The target is the tetracycline repressor TetR C-terminal domain-containing protein from Paenibacillus sp. J2TS4.

Target sequence: MAVLRRADIITILPQFLIDVIAAGFDDSQIPWIASILKNYVLGFVAEETRLVSWADQSDATPEQFSQEYQQMYSILPKEQFPNIIRLATYTTSTDWQQEFHFGLSVLIDGLSAKKP

Starting minibinder: MSYEEAMKKIKELLEEAVEAKEKGDEEKAIKLLNEASKILEEIIEEKAEELDEAADKLEESGSPEAAREYEKEAEELFILVDLLIVILFLLKQS

Every structure here is computed, and every binding outcome is inferred from those structures rather than measured.

Is predicted binding lost with glycine in place of Ala48 and alanine in place of Lys92? In the starting binder, the first template, Ala48 rests against target Arg6 and Ile10, while Lys92 touches target Ile21 and hydrogen-bonds to the Phe25 backbone.

No, it is predicted to be preserved. Gly48 only grazes its neighbours, and Ala92 keeps the Ile21 contact, suggesting that the lysine's hydrogen bond is dispensable. The template, always the best design so far, stays unchanged.

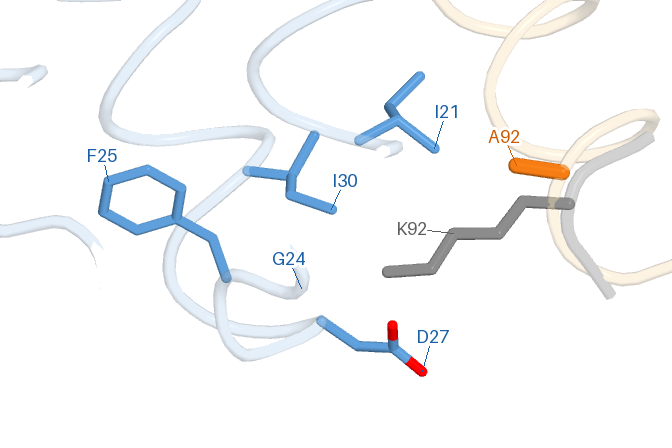
Alanine (orange) in place of Lys92 (gray), with target Ile21, Phe25 and Asp27 in blue. In every panel, a dashed line is a polar contact in that particular model; the discussion ignores those that don't recur across predictions.

Would one anticipate a drop in predicted binding with leucine in place of Ile85 and alanine in place of Lys92? Ile85 lies against target Leu17 and Ala34, and Lys92 meets target Ile21 and Phe25.

Yes, binding is predicted to be weaker, and the binder cannot be placed reliably. Since Ala92 is tolerated in the previous design, suspicion falls on leucine's different branching, though it is not tested alone.

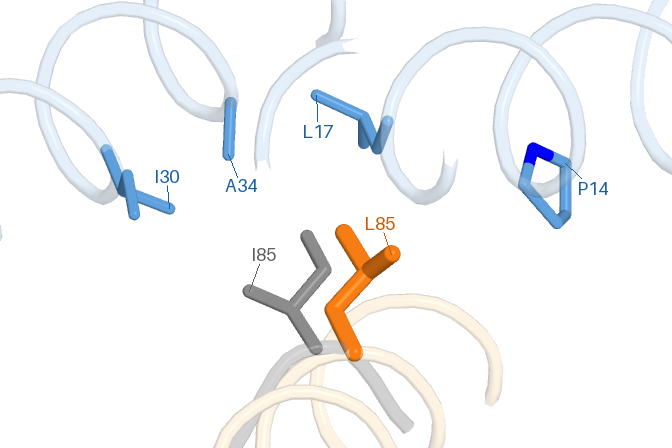
Leucine in place of Ile85, with target Leu17 and Ala34.

Is tyrosine in place of Leu84, a third-helix residue with no steady target contact, likely to strengthen predicted binding?

No, it is probably neutral, and it is not kept. Tyrosine finds no steady partner either, so its ring seems to add nothing to the interface.

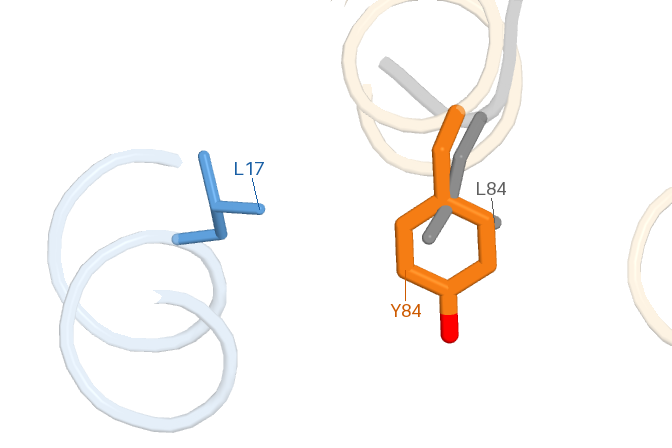
Tyrosine in place of Leu84, with target Leu17.

Is the binder predicted to be worse with glutamate in place of Leu51 and threonine in place of Asp82? Leu51 brushes target Arg5, Arg6 and Ile9, and Asp82 forms a salt bridge with target Lys38.

Yes, it is predicted to bind worse, with no dependable bound arrangement. Losing the bridge or bringing a charge near the nonpolar Ile9 could each be responsible.

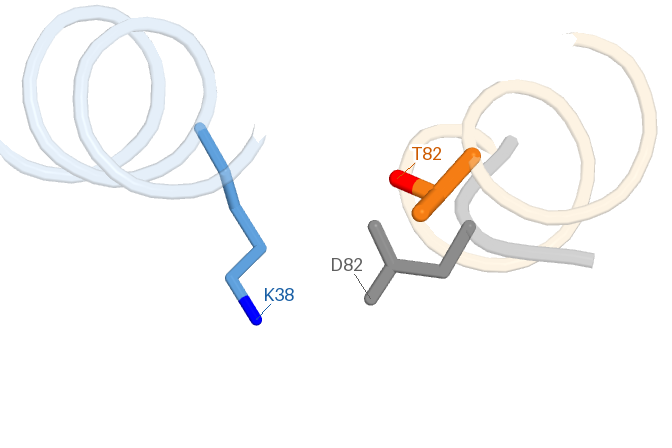
Threonine in place of Asp82, overlaid on the template's pose, with target Lys38.

Does tyrosine in place of Phe78 make a better or a worse predicted binder? This third-helix ring sits among target Ile9, Leu13, Lys38, Val41 and Leu42.

A worse one, whose modelled position is uncertain. Tyrosine adds only a hydroxyl, but burying a polar group in this largely hydrophobic pocket probably carries a cost, and room may be short.

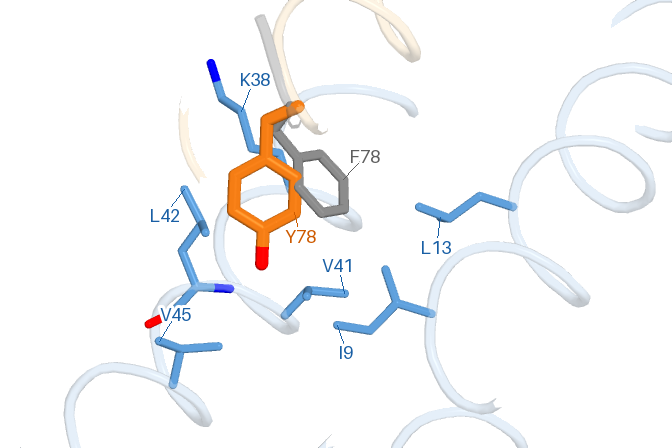
Tyrosine in place of Phe78, overlaid on the template's pose, with target Leu13, Lys38, Val41 and Leu42.

Is glycine in place of Ala55, which leans on target Arg5 from the second helix, expected to favour binding?

Yes, the predicted gain is large, and this design becomes the template. Gly55 hardly reaches the target, but binder Leu51 now meets target Leu4 and Arg5, and binder Ala48 reaches target Ile9. Binder Leu58 and Glu59 give up contacts with target Val52 and Val3, respectively. Removing the methyl may let the target's N-terminal loop settle better against the helix, outweighing glycine's usual cost to helix stability.

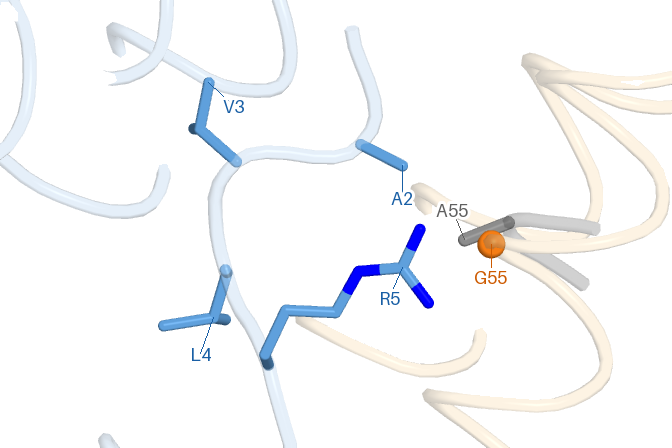
Glycine in place of Ala55, with target Ala2, Val3, Leu4 and Arg5.

Is predicted binding lost with histidine in place of Phe89, which rests against target Asp27?

Yes, predicted binding declines sharply. His89 touches target Ile30 instead, and although binder Lys92 gains a salt bridge to Asp27, the contacts just acquired by binder Ala48 and Leu51 disappear. A smaller, more polar ring may anchor this end of the helix less well.

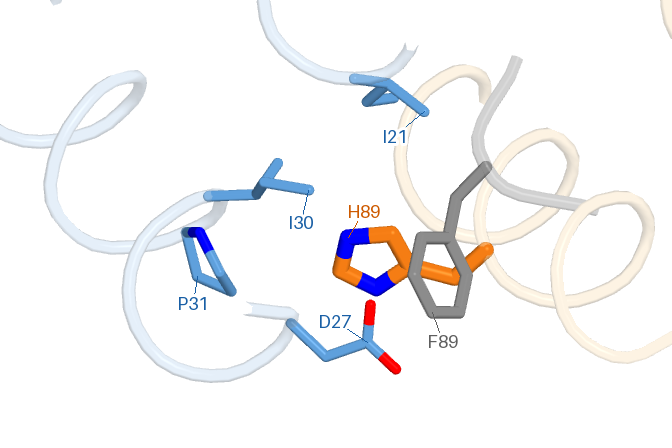
Histidine in place of Phe89, with target Ile21, Asp27 and Ile30.

Would one anticipate a drop in predicted binding with valine in place of Leu84, which still has no consistent partner on the target?

Yes, binding is predicted to be much weaker, and no convincing complex emerges. The contacts do not explain this. Valine branches close to the backbone, unlike leucine or the tolerated tyrosine, and may unsettle the binder's own helix.

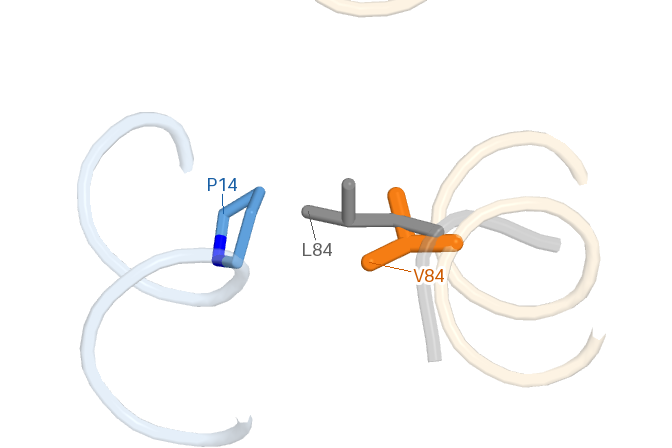
Valine in place of Leu84, with target Pro14.

Are valine in place of Asp82 and histidine in place of Phe89 likely to strengthen predicted binding? Asp82 pairs with target Lys38, and Phe89 touches target Asp27.

No, they are expected to weaken it greatly, leaving the binder's placement unresolved. His89 is already damaging alone, so the cost of removing the salt bridge cannot be read from this design.

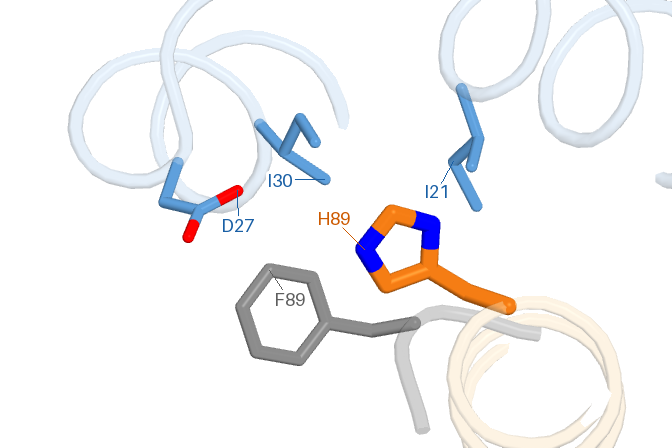
Histidine in place of Phe89, with target Ile21, Asp27 and Ile30.

Is the binder predicted to be worse with tryptophan in place of Glu75, which lies against target Leu42?

Yes, it is predicted to bind far worse, with no trustworthy pose. A nearby leucine does not guarantee room for a large ring, and tryptophan may crowd a site that a flexible glutamate fits.

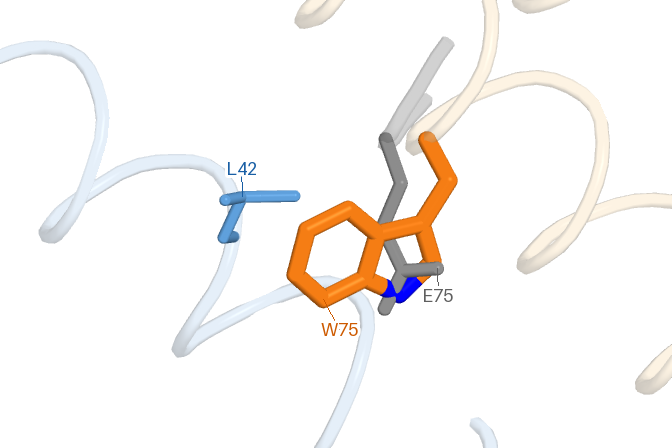
Tryptophan in place of Glu75, with target Leu42.

Does isoleucine in place of Asp82, the salt-bridge partner of target Lys38, make a better or a worse predicted binder?

A far worse one, which the prediction cannot seat reliably. With this replacement isolated, the likely cause is the lost charge pairing. However, threonine, valine and isoleucine all branch near the backbone, so poorer helix formation may contribute too.

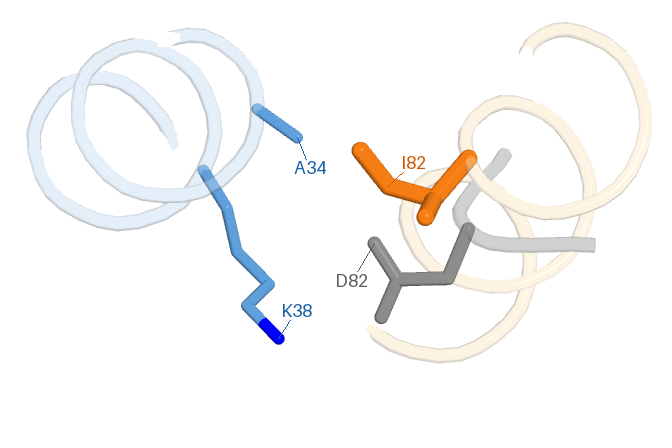
Isoleucine in place of Asp82, overlaid on the template's pose, with target Ala34 and Lys38.

Are valine in place of Ala67 and lysine in place of Tyr70 expected to favour binding? Ala67 nestles against target Thr49 and Val52. Tyr70 touches target Ala2 and Val45 and hydrogen-bonds to the target backbone at Val3 and Leu4.

No, the pair is predicted to be very unfavourable, and no clear binding mode remains. Valine may be too bulky for alanine's niche, but this design cannot separate the replacements.

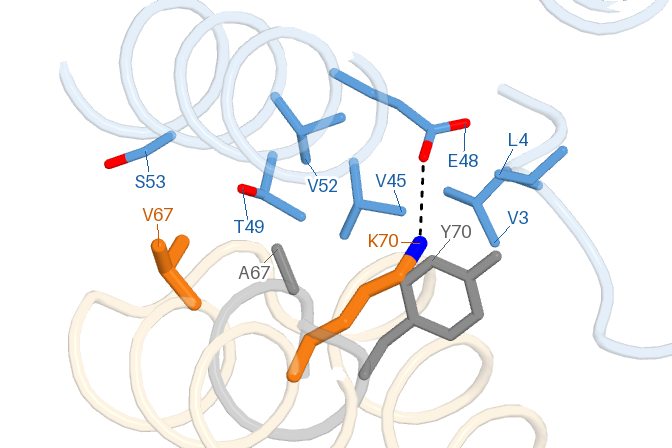
Valine in place of Ala67 and lysine in place of Tyr70, with target Val3, Val45, Glu48, Thr49 and Val52.

Is predicted binding lost with isoleucine in place of Leu51, which contacts target Leu4 and Arg5?

No, predicted binding improves, and Ile51 joins Gly55 in the template. It keeps Leu4 and trades Arg5 for target Ile9, while binder Phe78 exchanges target Leu13 for Leu37. Isoleucine's shape plausibly fits the hydrophobic patch where the target's opening loop meets its helix.

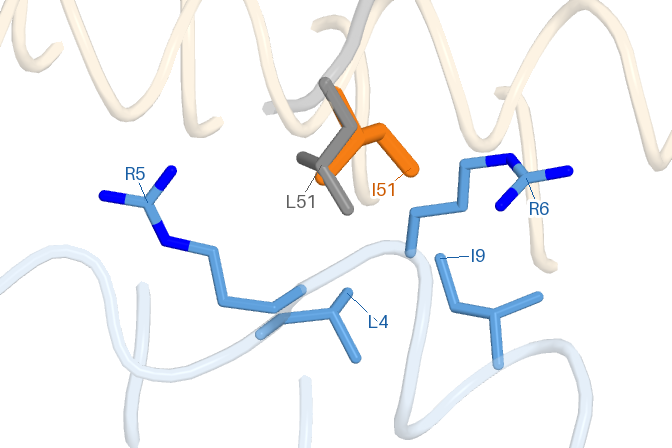
Isoleucine in place of Leu51, with target Leu4, Arg5 and Ile9.

Would one anticipate a drop in predicted binding with tyrosine in place of Lys92, which lies against target Ile21?

No, binding is predicted to be comparable, and the template stands. Tyr92 covers target Ile21 and Ala22, but binder Phe89 loses touch with target Ile30. This position near the binder's end appears permissive.

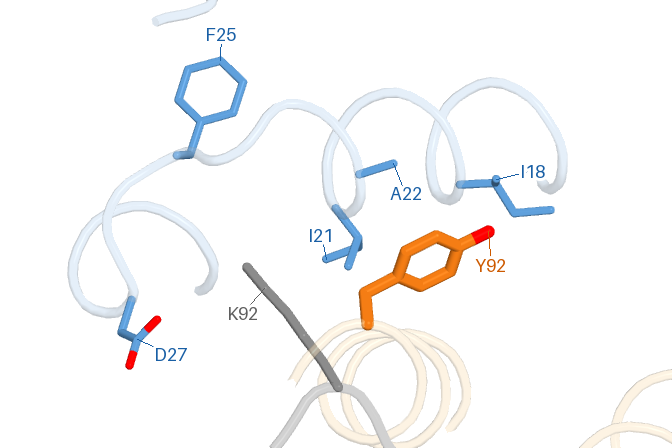
Tyrosine in place of Lys92, with target Ile21 and Ala22.

Are alanine in place of Gly55 and tyrosine in place of Phe89 likely to strengthen predicted binding? Gly55 skims target Ala2 and Arg5, and Phe89 rests on target Asp27 and Ile30.

No, they are expected to weaken it greatly. Tyr89 keeps those neighbours and adds a hydrogen bond to Asp27. Ala55 presses on Arg5 again, and binder Ile51 loses target Leu4 and Ile9. Given glycine's earlier benefit on its own, the restored methyl is the likelier cause, though tyrosine may contribute.

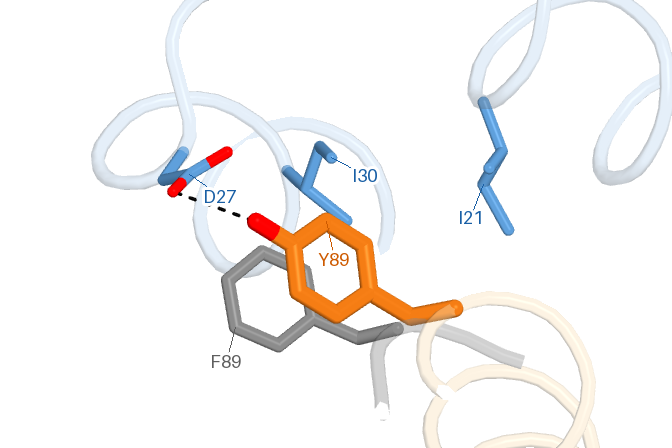
Tyrosine in place of Phe89, with target Asp27 and Ile30.

Is the binder predicted to be worse with arginine in place of Leu58 and phenylalanine in place of Lys92? Leu58 only brushes target Ala2 and Val52, and Lys92 contacts target Ile21.

No, it is predicted to bind about the same, and neither replacement is kept. Arg58 meets Ala2 and forms a salt bridge with target Glu48, while Phe92 covers target Ile21 and Ala22. Losses elsewhere, including binder Tyr70's hydrogen bond to target Val3, may offset these gains.

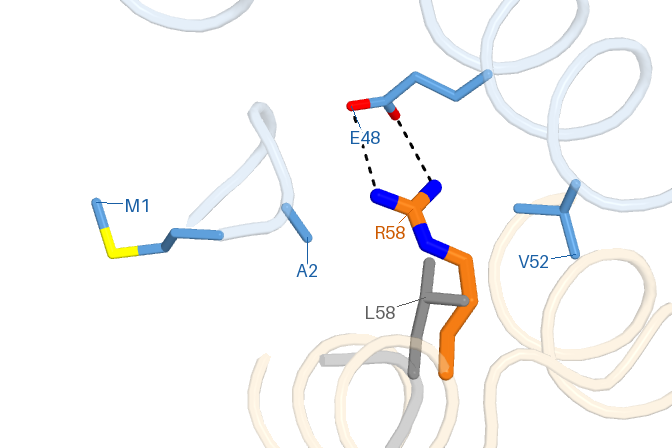
Arginine in place of Leu58, with target Ala2, Glu48 and Val52.

Do lysine in place of Tyr70 and phenylalanine in place of Val81 make a better or a worse predicted binder? Tyr70 contacts the target's N-terminal loop and Val45, while Val81 touches target Leu13.

A better one in the prediction, and both enter the template. Lys70 keeps a hydrogen bond to the target's Val3 backbone and forms a salt bridge with target Glu48. Phe81 spreads across target Leu13, Pro14 and Leu17. Charge pairing, broader hydrophobic cover or both may account for the gain. Lysine's acceptability here also points to Val67 as the trouble in the earlier pairing.

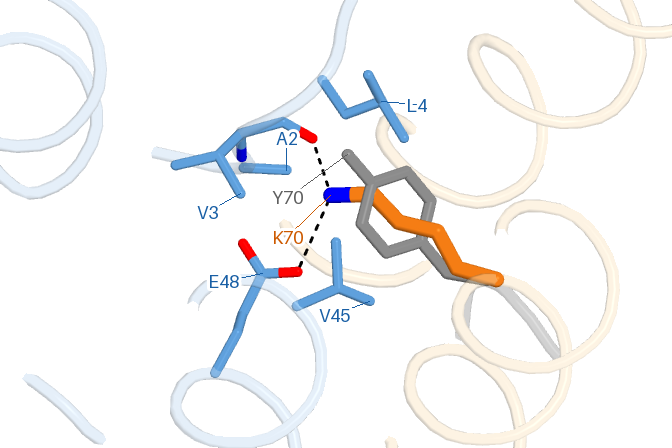
Lysine in place of Tyr70, with target Val3, Val45 and Glu48.

Is proline in place of Ala67 expected to favour binding? The alanine touches target Thr49 and hydrogen-bonds to it through its own backbone.

No, it is predicted to be very unfavourable, with no well-defined complex. Proline lacks the amide hydrogen used in helical bonding, and its ring may distort or crowd this close approach to the target.

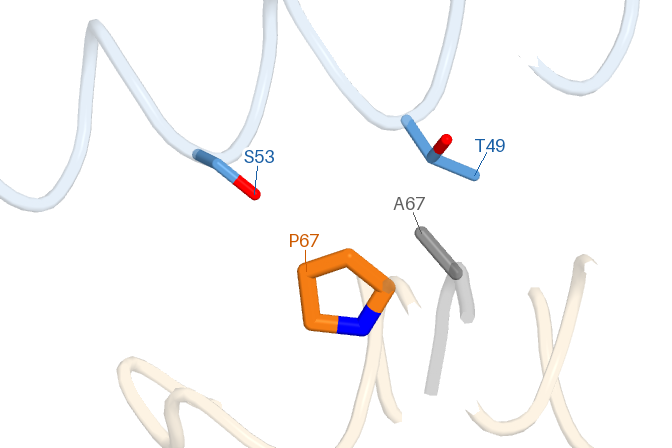
Proline in place of Ala67, with target Thr49 and Ser53.

Is predicted binding lost with tryptophan in place of Phe78, now bordered by target Lys38, Val41 and Leu42?

Yes, predicted binding declines steeply. Trp78 reaches target Leu13 and Leu37 but leaves Leu42, and binder Lys70 loses its hydrogen bond to target Val3. Together with the tyrosine result, this suggests a pocket suited to phenylalanine, where a larger ring disturbs the wider fit.

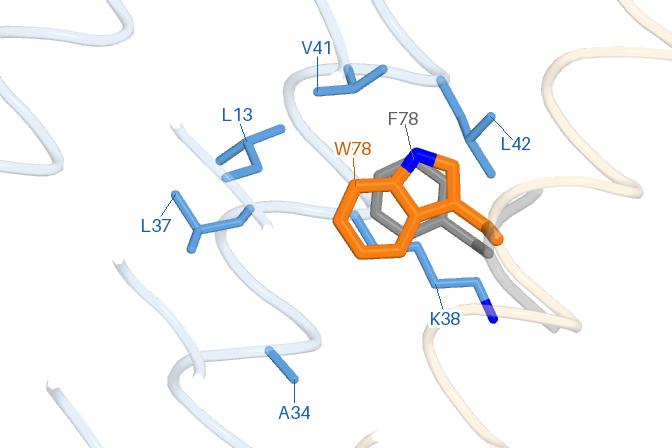
Tryptophan in place of Phe78, with target Leu13, Leu37, Lys38, Val41 and Leu42.

The best design overall carries Ile51, Gly55, Lys70 and Phe81, and is predicted to bind far better than the starting binder.

Its sequence: MSYEEAMKKIKELLEEAVEAKEKGDEEKAIKLLNEASKILEEIIEEKAEEIDEAGDKLEESGSPEAAREKEKEAEELFILFDLLIVILFLLKQS

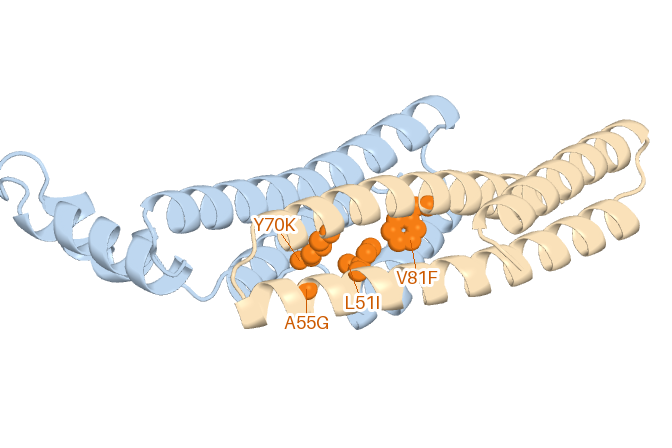
The final complex, with the target pale blue, the binder pale orange and the side chains that differ from the start as orange spheres.

Along the binder's second helix, the predictions favour glycine at 55, apparently to leave room for the target's N-terminal loop, and isoleucine at 51 against target Leu4 and Ile9. Binder Asp52, Asp56 and Glu59 form salt bridges with target Arg5, though none is tested by replacement.

Along the third helix, they favour a small alanine at 67 against target Thr49, phenylalanine at 78 beside target Val41 and Leu42, and aspartate at 82 opposite target Lys38. Lysine at 70, facing target Glu48, and phenylalanine at 81, covering target Leu13, Pro14 and Leu17, are favoured as a pair. Binder Ile85 and Phe89 extend the nonpolar face and appear worth keeping, while position 92 accepts varied side chains without gain.

The predictions argue against larger rings at 78, tryptophan at 75, histidine at 89, proline and probably valine at 67, valine at 84, and uncharged branched residues at 82. Against this target, they reward side chains that fit the available space and match nearby charges, and added contacts alone do not ensure better predicted binding.